Q: The target is bacterial glycine cleavage system protein H: MNPDRLVFPDDLYYDQKHGWASIDNNVVTQGLTDFGQFIAGNIIFIELPIIGKEMIQGKNLLSIESGKWVGRLPAIISGKIIAINEDLRRKPSLINESPYKKGWFVKMEISNQQEILKLMGSGTDLLNDFIKIEIERYKNIFE
The starting binder is a nanobody: DVQLVESGGGLVQPGGSLRLSCAASESISSIKSFAWYRQGPGEQRELVAVIIGGTTTAYADSVKGRFTISRDNAKNMVYLLMSNLRPEDTAVYYCNRWLKGPWGQGTQVTVSS

Modelled complex:
């Protein structure tokens, strides 16, 4: 797999744990990037948070499971869970098939807007440098 | 690409106020984010404020509570209202699409008694 084919859409924001955020009117939609779903493998299970839960940036948001990996993903921003993607309970592979559309995880109402400054944008040197490091870290998967 | 031209800088006494303007060459209604940056003498360019959409804003700690970023899509303008100015706010100020280039010429703000 050529890692240069992995997609990072414009107008999204990224953390260092392969999360993406779409920000609209103080509401964040969070999911797993194309890179993140590729290195995780086929997702077979997700444990979604409860609506109304208060999240803290960098702390555990949810758990996902694939055939080769079980892990926790952090909240990309502090906020209150206002929606969850129920389709992922029945078809968690939507995370692999449609990471930026049907594969979204949660929507959160932002509780600390200043945390936006810690995110990376598409096409920035910061994001590009992060991706180069992660390609090397996971080089055996891209072989 | 949208061209952005900064204006409104000048010489101001400590405690004073200025409003910087950022004029866009085309409609900005479809552009999600804008930011103001500044660069003091011998310093690296630093982020000052960002606006995403119409109401989501964030500020560097050094200016929080004193500076306000805003936008007017009808006029194709982005603004930085600076109040309670201090000598350390002296810099060339740049407007840009957040996390994207290129850079304009900037507008000089000098805070001196």
């Amino acid at each position: 797999m050529n890692p240069d084919r992995l997609v990072f859409p414009d107008d999204l924001y990224y953390d260092q744990k392969h999360g993406w955020a779409s920000i609209d009117n103080n509401v964040v939609t969070q999911g797993l990037t194309d890179f993140g779903q590729f290195i995780a493998g086929n997702i077979i299970f997700i444990e979604l948070p409860i609506i109304g839960k208060e999240m803290i940036q960098g702390k555990n948001l949810l758990s996902i499971e694939s055939g080769k990996w079980v892990g926790r993903l952090p909240a990309i921003i502090s906020g209150k869970i206002i929606a969850i993607n129920e389709d992922l309970r029945r078809k968690p592979s939507l995370i692999n098939e449609s990471p930026y559309k049907k594969g979204w995880f949660v929507k959160m109402e932002i509780s600390n807007q200043q945390e936006i400054l810690k995110l990376m944008g598409s096409g920035t040197d910061l994001l590009n440098d992060f991706i180069k490091i992660e390609i090397e870290r996971y080089k055996n998967i891209f072989e | 690409d949208v061209q952005l031209v900064e204006s409104g800088g000048g010489l101001v006494q400590p405690g004073g106020s200025l409003r910087l303007s950022c004029a866009a060459s085309e409609s900005i209604s479809s552009i999600k984010s804008f930011a103001w940056y500044r660069q003091g003498p011998g310093e690296q360019r630093e982020l000052v404020a960002v606006i995403i959409g119409g109401t989501t804003t964030a500020y560097a700690d050094s200016v929080k509570g004193r500076f306000t970023i805003s936008r007017d899509n009808a006029k194709n303008m982005v603004y930085l209202l600076m109040s309670n100015l201090r000598p350390e706010d002296t810099a060339v100020y740049y407007c840009n699409r957040w996390l994207k280039g290129p850079w304009g010429q900037g507008t000089q703000v000098t805070v001196s008694s």

A: However plausible they seem, all the structures and binding effects here are computed, not measured.

Q: Numbering each chain sequentially, round one puts valine in place of Ile52 and isoleucine in place of Thr55, both in the binder's CDR2. Ile52 touches target Ile23 and Ile116; Thr55 grazes Asn25 and Gln113. Is predicted binding unchanged?

A: No, it goes up, making this the current lead. Val52 keeps Ile23, Ile55 rests against Asn25 and Asn26, and binder Ser33 gains a hydrogen bond to target Tyr13. Either replacement could be responsible.

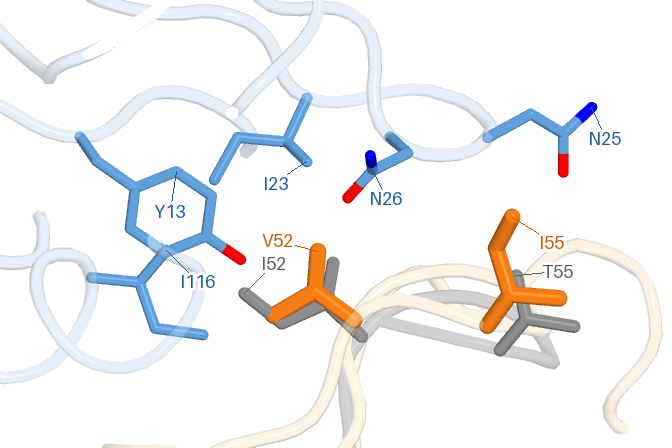
Valine at 52 and isoleucine at 55 near target Ile23, Asn25 and Asn26, with old side chains gray, new ones orange and target residues blue. Dashes in these pictures mark polar contacts in a single prediction; some don't hold up in repeat predictions, and the text doesn't count them.

Q: CDR3's Leu99 contacts target Gly121 and Thr124. Does glycine in its place do anything?

A: Yes, it strengthens predicted binding and is carried forward. Gly99 only brushes Thr124, but binder Lys100 gains a salt bridge to target Asp10, perhaps because the loop settles more freely.

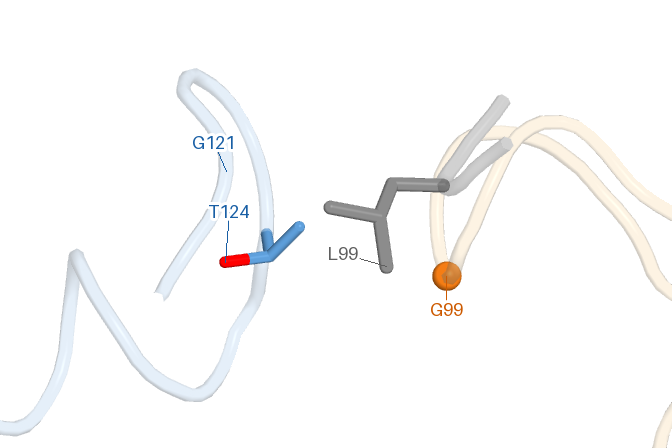
Glycine in place of Leu99, beside target Gly121 and Thr124.

Q: Next come isoleucine in place of CDR1's Ser33, which bonds to target Tyr13, and arginine in place of Lys100, Asp10's partner. The predicted consequence?

A: Decline, a large one. Arg100 keeps the bridge and Ile33 meets target Asp11 and Tyr13, but the hydrogen bond goes, and binder Val50 and Ala58 leave target Ile116. Blame can't be assigned yet.

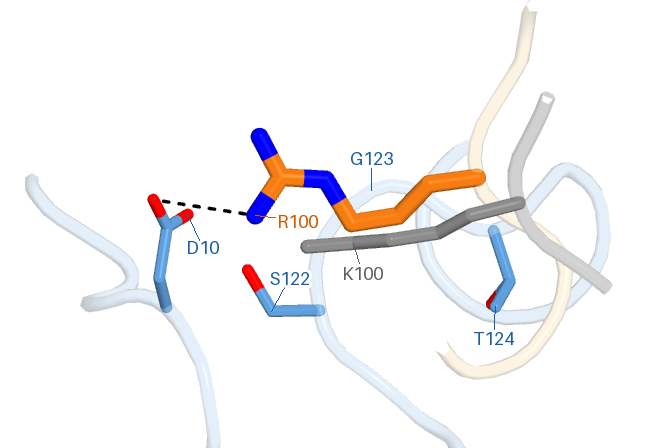
Arginine in place of Lys100, near target Asp10 and Gly123.

Q: Binder Thr56 touches target Ile23 and hydrogen-bonds to Asn26's backbone. Would arginine there, with leucine in place of the bridging Lys100, hurt the grip?

A: Yes, predicted binding weakens greatly, and no reliable pose emerges. Leucine cannot form a salt bridge, and arginine may be too long for position 56.

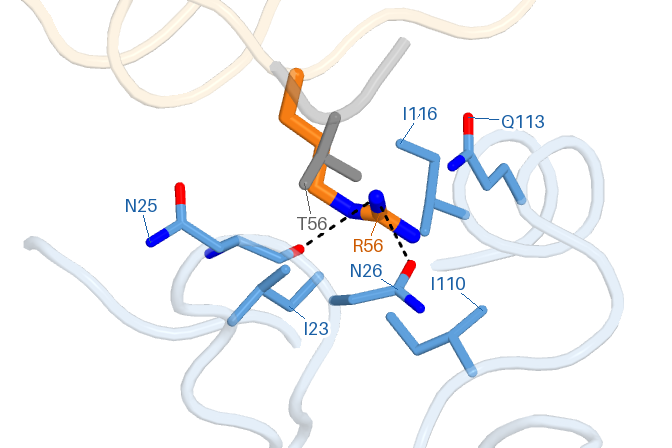
Arginine in place of Thr56, near target Ile23 and Asn26.

Q: Take arginine in place of both Lys32 and Trp98, glutamate in place of Gly54, and asparagine in place of Gly99. Lys32 touches target Asp11 and Ile23's backbone, Trp98 lies against Tyr13 and Ile116, and the glycines contribute little contact. Does binding stay put?

A: No, it is predicted to drop sharply. Arg32 adds a salt bridge to target Asp24 and Arg98 bonds to Tyr13, but positions 98 and 50 both lose Ile116. The new polar contacts may not repay that hydrophobic loss.

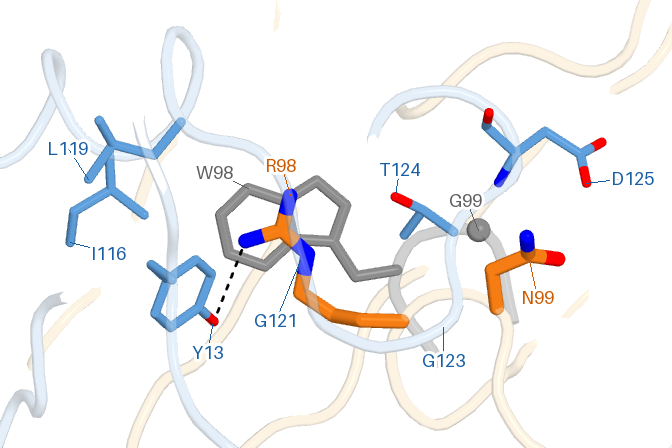
Arginine at 98 and asparagine at 99, near target Tyr13, Ile116 and Thr124.

Q: Binder Val50 sits against target Ile116 and Leu117, while Gly99 skims Thr124. Do methionine in place of Val50 and lysine in place of Gly99 matter?

A: Yes, they greatly weaken predicted binding. Lys99 pairs with target Asp10, but Met50 meets Tyr13 instead, and binder Ala58 and Trp98 lose Ile116. Packing against that helix probably suffers.

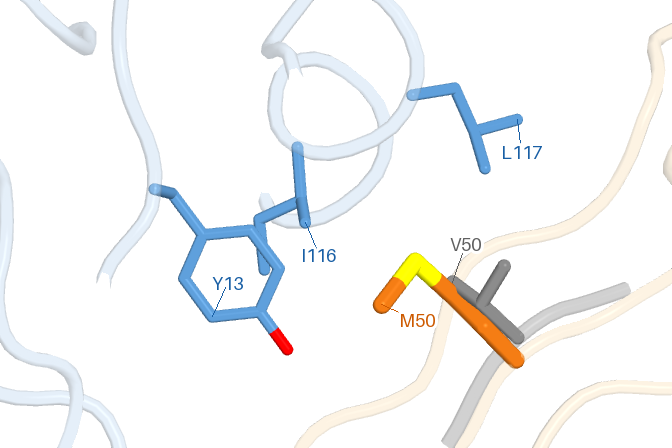
Methionine in place of Val50, near target Tyr13, Ile116 and Leu117.

Q: What is the predicted effect of only arginine in place of Lys100, which bridges to target Asp10?

A: None, roughly, so the current lead stays. Arginine keeps the charge and the bridge, and its added contact with target Gly123 apparently brings little.

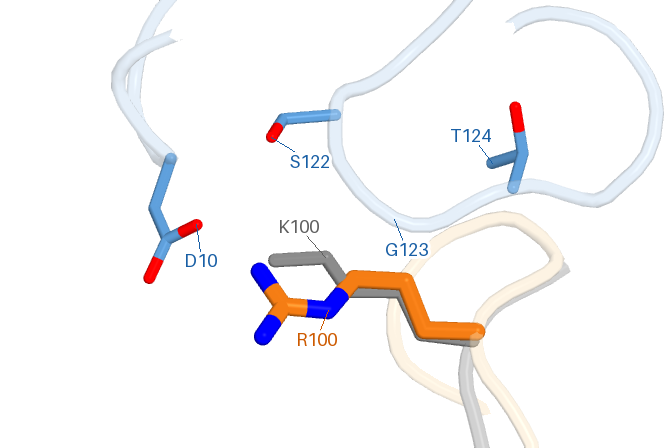
Arginine in place of Lys100, with target Asp10 and Gly123.

Q: Would isoleucine alone in place of Ser33, the hydrogen-bond partner of target Tyr13, loosen the hold?

A: Yes, greatly, in the prediction. Ile33 touches Tyr13 without bonding, and binder Val50 and Ala58 lose target Ile116. Its bulk may displace neighbors here, which would also explain round three.

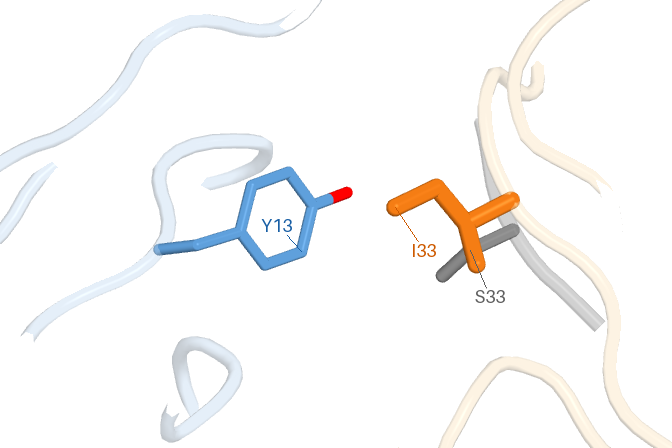
Isoleucine in place of Ser33, beside target Tyr13.

Q: Consider tryptophan in place of Lys32, lysine in place of Thr57, leucine in place of Ala58 and tyrosine in place of Gly99. Lys32 meets target Asp11 and Ile23, Ala58 nestles against Gln114, Ile116 and Leu117, and the other two make glancing contacts. Is binding unaffected?

A: No, predicted binding falls steeply, with no dependable pose. Every replacement adds bulk, so crowding is plausible, though no culprit is isolated.

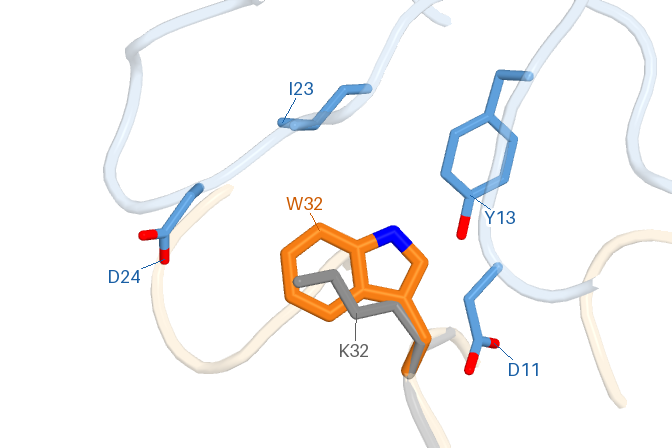
Tryptophan in place of Lys32, laid onto the earlier design's pose near target Asp11, Ile23 and Asp24.

Q: Does glycine in place of Trp98, whose ring contacts target Tyr13 and Ile116, change anything?

A: Yes, modelled binding is much weaker. Gly98 merely grazes target Ser122 and Thr124, and binder Val50 loses Ile116 and Leu117. Removing the ring probably leaves a gap that nothing in this design fills.

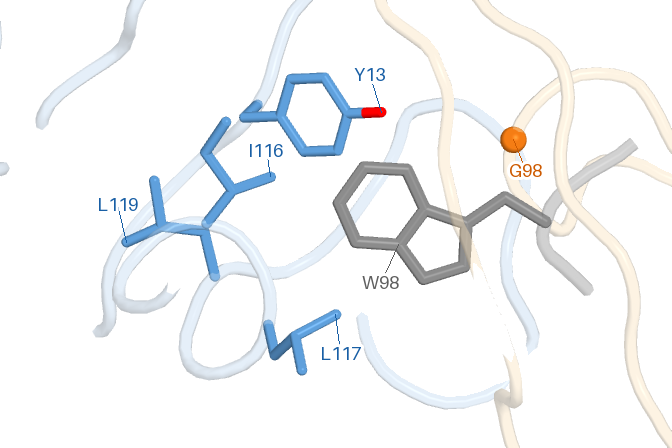
Glycine in place of Trp98, near target Tyr13 and Ile116.

Q: Binder Tyr59 hydrogen-bonds through its backbone to target Gln114. A verdict on the predicted effect of aspartate in its place?

A: Decline. Asp59 keeps that bond and adds another, but framework Lys64 loses its contact with Gln114. The tyrosine may help position that lysine.

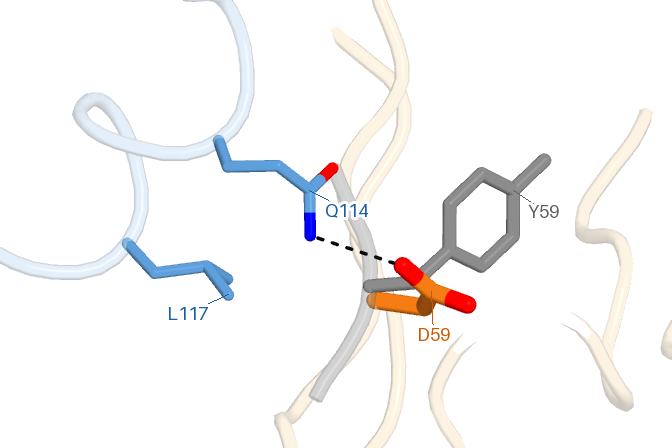
Aspartate in place of Tyr59, near target Gln114 and Leu117.

Q: Val52 now touches target Tyr13 and Ile23. Would tyrosine there, with histidine in place of Asp10's partner Lys100, hurt?

A: Yes, predicted binding is far weaker, and the pose is unresolved. Tyrosine may overfill the space, while mostly uncharged histidine is a poor partner for aspartate.

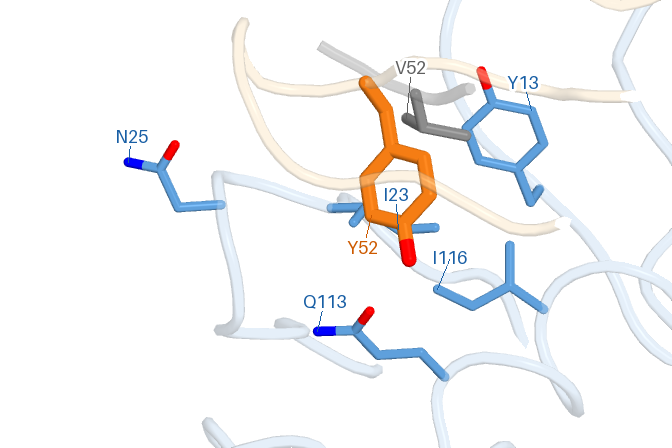
Tyrosine in place of Val52, near target Tyr13 and Ile23.

Q: Binder Thr57 lightly touches target Gln113, Gln114 and Ile116. Does proline in its place leave binding as it is?

A: No, predicted binding goes down. Binder Gly53 gains a backbone bond to target Asn25, but Thr56 loses Ile23, and Val50 and Ala58 lose Ile116. Proline's rigid ring may reshape CDR2.

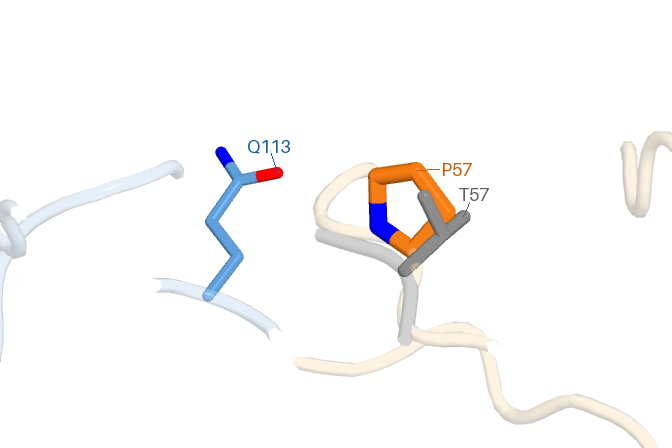
Proline in place of Thr57, beside target Gln113.

Q: What about isoleucine in place of both Val52 and Thr56, proline in place of Ala58, and leucine in place of Gly99? The old residues meet target Tyr13, Ile23, Asn26, the Gln114–Leu117 stretch and, faintly, Thr124. Any effect?

A: Yes, predicted binding weakens. Ile52 reaches Ile116 and Leu99 regains Gly121, but position 56 no longer bonds to Asn26, nor binder Ser33 to Tyr13. Those losses may outweigh the added packing.

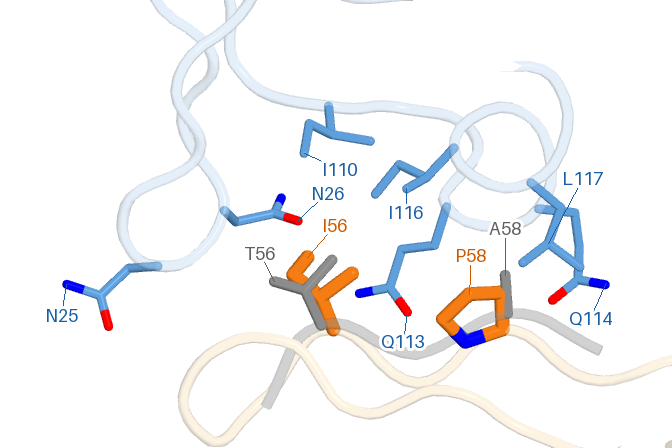
Isoleucine at 56 and proline at 58, near target Asn26, Gln113 and Leu117.

Q: And asparagine in place of Lys100, which pairs with target Asp10? One word.

A: Decline, predicted to be large. Asn100 loses the salt bridge and only skims target Ser122 through Thr124. With arginine tolerated, positive charge seems to be what counts.

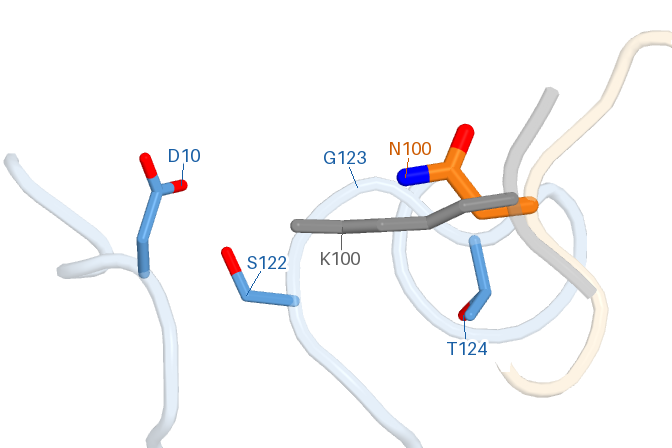
Asparagine in place of Lys100, near target Asp10, Ser122 and Thr124.

Q: Now glutamine in place of both Gly54 and Trp98, valine in place of Ile55, and aspartate in place of Gly99. Ile55 touches target Asn25, Trp98 touches Tyr13 and Ile116, and the glycines touch little. Would the grip suffer?

A: No, it is expected to hold about steady, and the current lead remains. Val55 keeps Asn25, Gln98 bonds to Tyr13, and binder Lys32 bonds to target Ser22. These may offset lost contacts with Ile116 and Leu117.

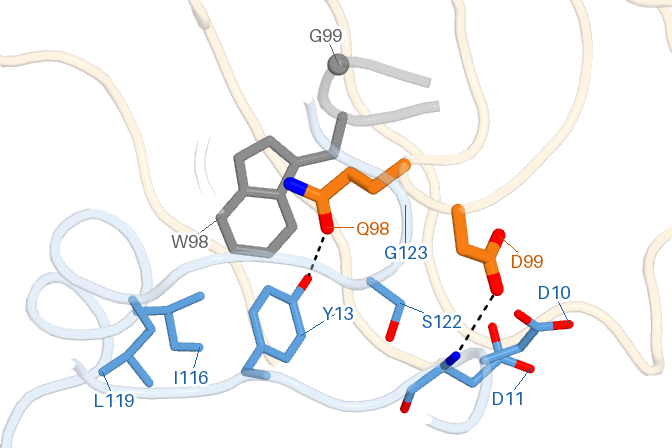
Glutamine at 98 and aspartate at 99, near target Tyr13, Ile116 and Gly123.

Q: Combine isoleucine in place of Ser33, glutamine in place of Gly54, glycine in place of Trp98 and arginine in place of Lys100. Ser33 and Trp98 both meet target Tyr13, Trp98 also Ile116, Lys100 bridges to Asp10, and Gly54 has no steady partner. Is binding unchanged?

A: No, predicted binding rises, and this becomes the current lead. Ile33 lies against Asp11 and Tyr13, Arg100 keeps Asp10, and binder Lys32 gains bonds to target Asp11, Ser22 and Asp24, although Val50 loses Ile116 and Leu117. Ile33 and Gly98 each fare badly alone, so perhaps removing the ring makes room for isoleucine. No variant isolates that pair.

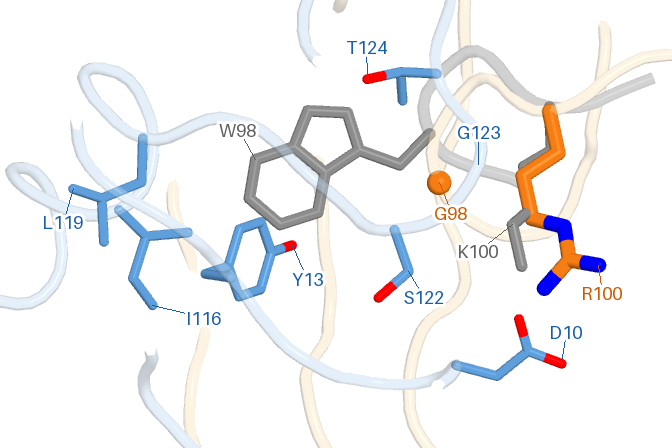
Arginine at 100 and glycine at 98, near target Asp10, Tyr13 and Gly123.

Q: Which design is best overall?

A: That one, predicted to bind far better than the start, with a confidently modelled interface: DVQLVESGGGLVQPGGSLRLSCAASESISSIKIFAWYRQGPGEQRELVAVIVGQITTAYADSVKGRFTISRDNAKNMVYLLMSNLRPEDTAVYYCNRGGRGPWGQGTQVTVSS

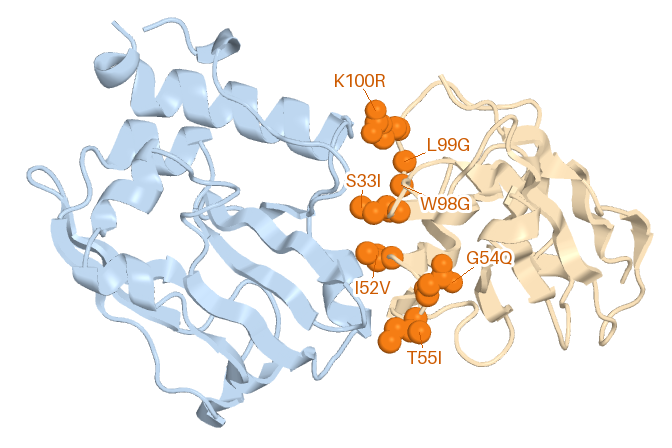
The whole final complex, target pale blue and binder pale orange, with side chains that differ from the start as orange spheres.

Q: What does this target want from a binder?

A: The predictions favor positive charge facing its acidic residues: lysine or arginine at binder position 100 for Asp10, and lysine at 32 for Asp11 and Asp24. Target Tyr13 suits either serine at 33 with tryptophan at 98, or isoleucine with glycine, in the combination tried.

In CDR2 they favor compact side chains: Val52 against target Tyr13 and Ile23, Ile55 on Asn25, Thr56 bonding to Asn26, and Ala58 against Gln114 and Leu117. The backbones of binder Thr57 and Tyr59 bond to target Gln113 and Gln114.

They favor glycine over leucine at 99, and argue against an uncharged residue at 100, proline at 57, aspartate at 59 and, less certainly, bulky replacements at 50, 52, 56 or 58. Positions 33 and 98 are best judged together.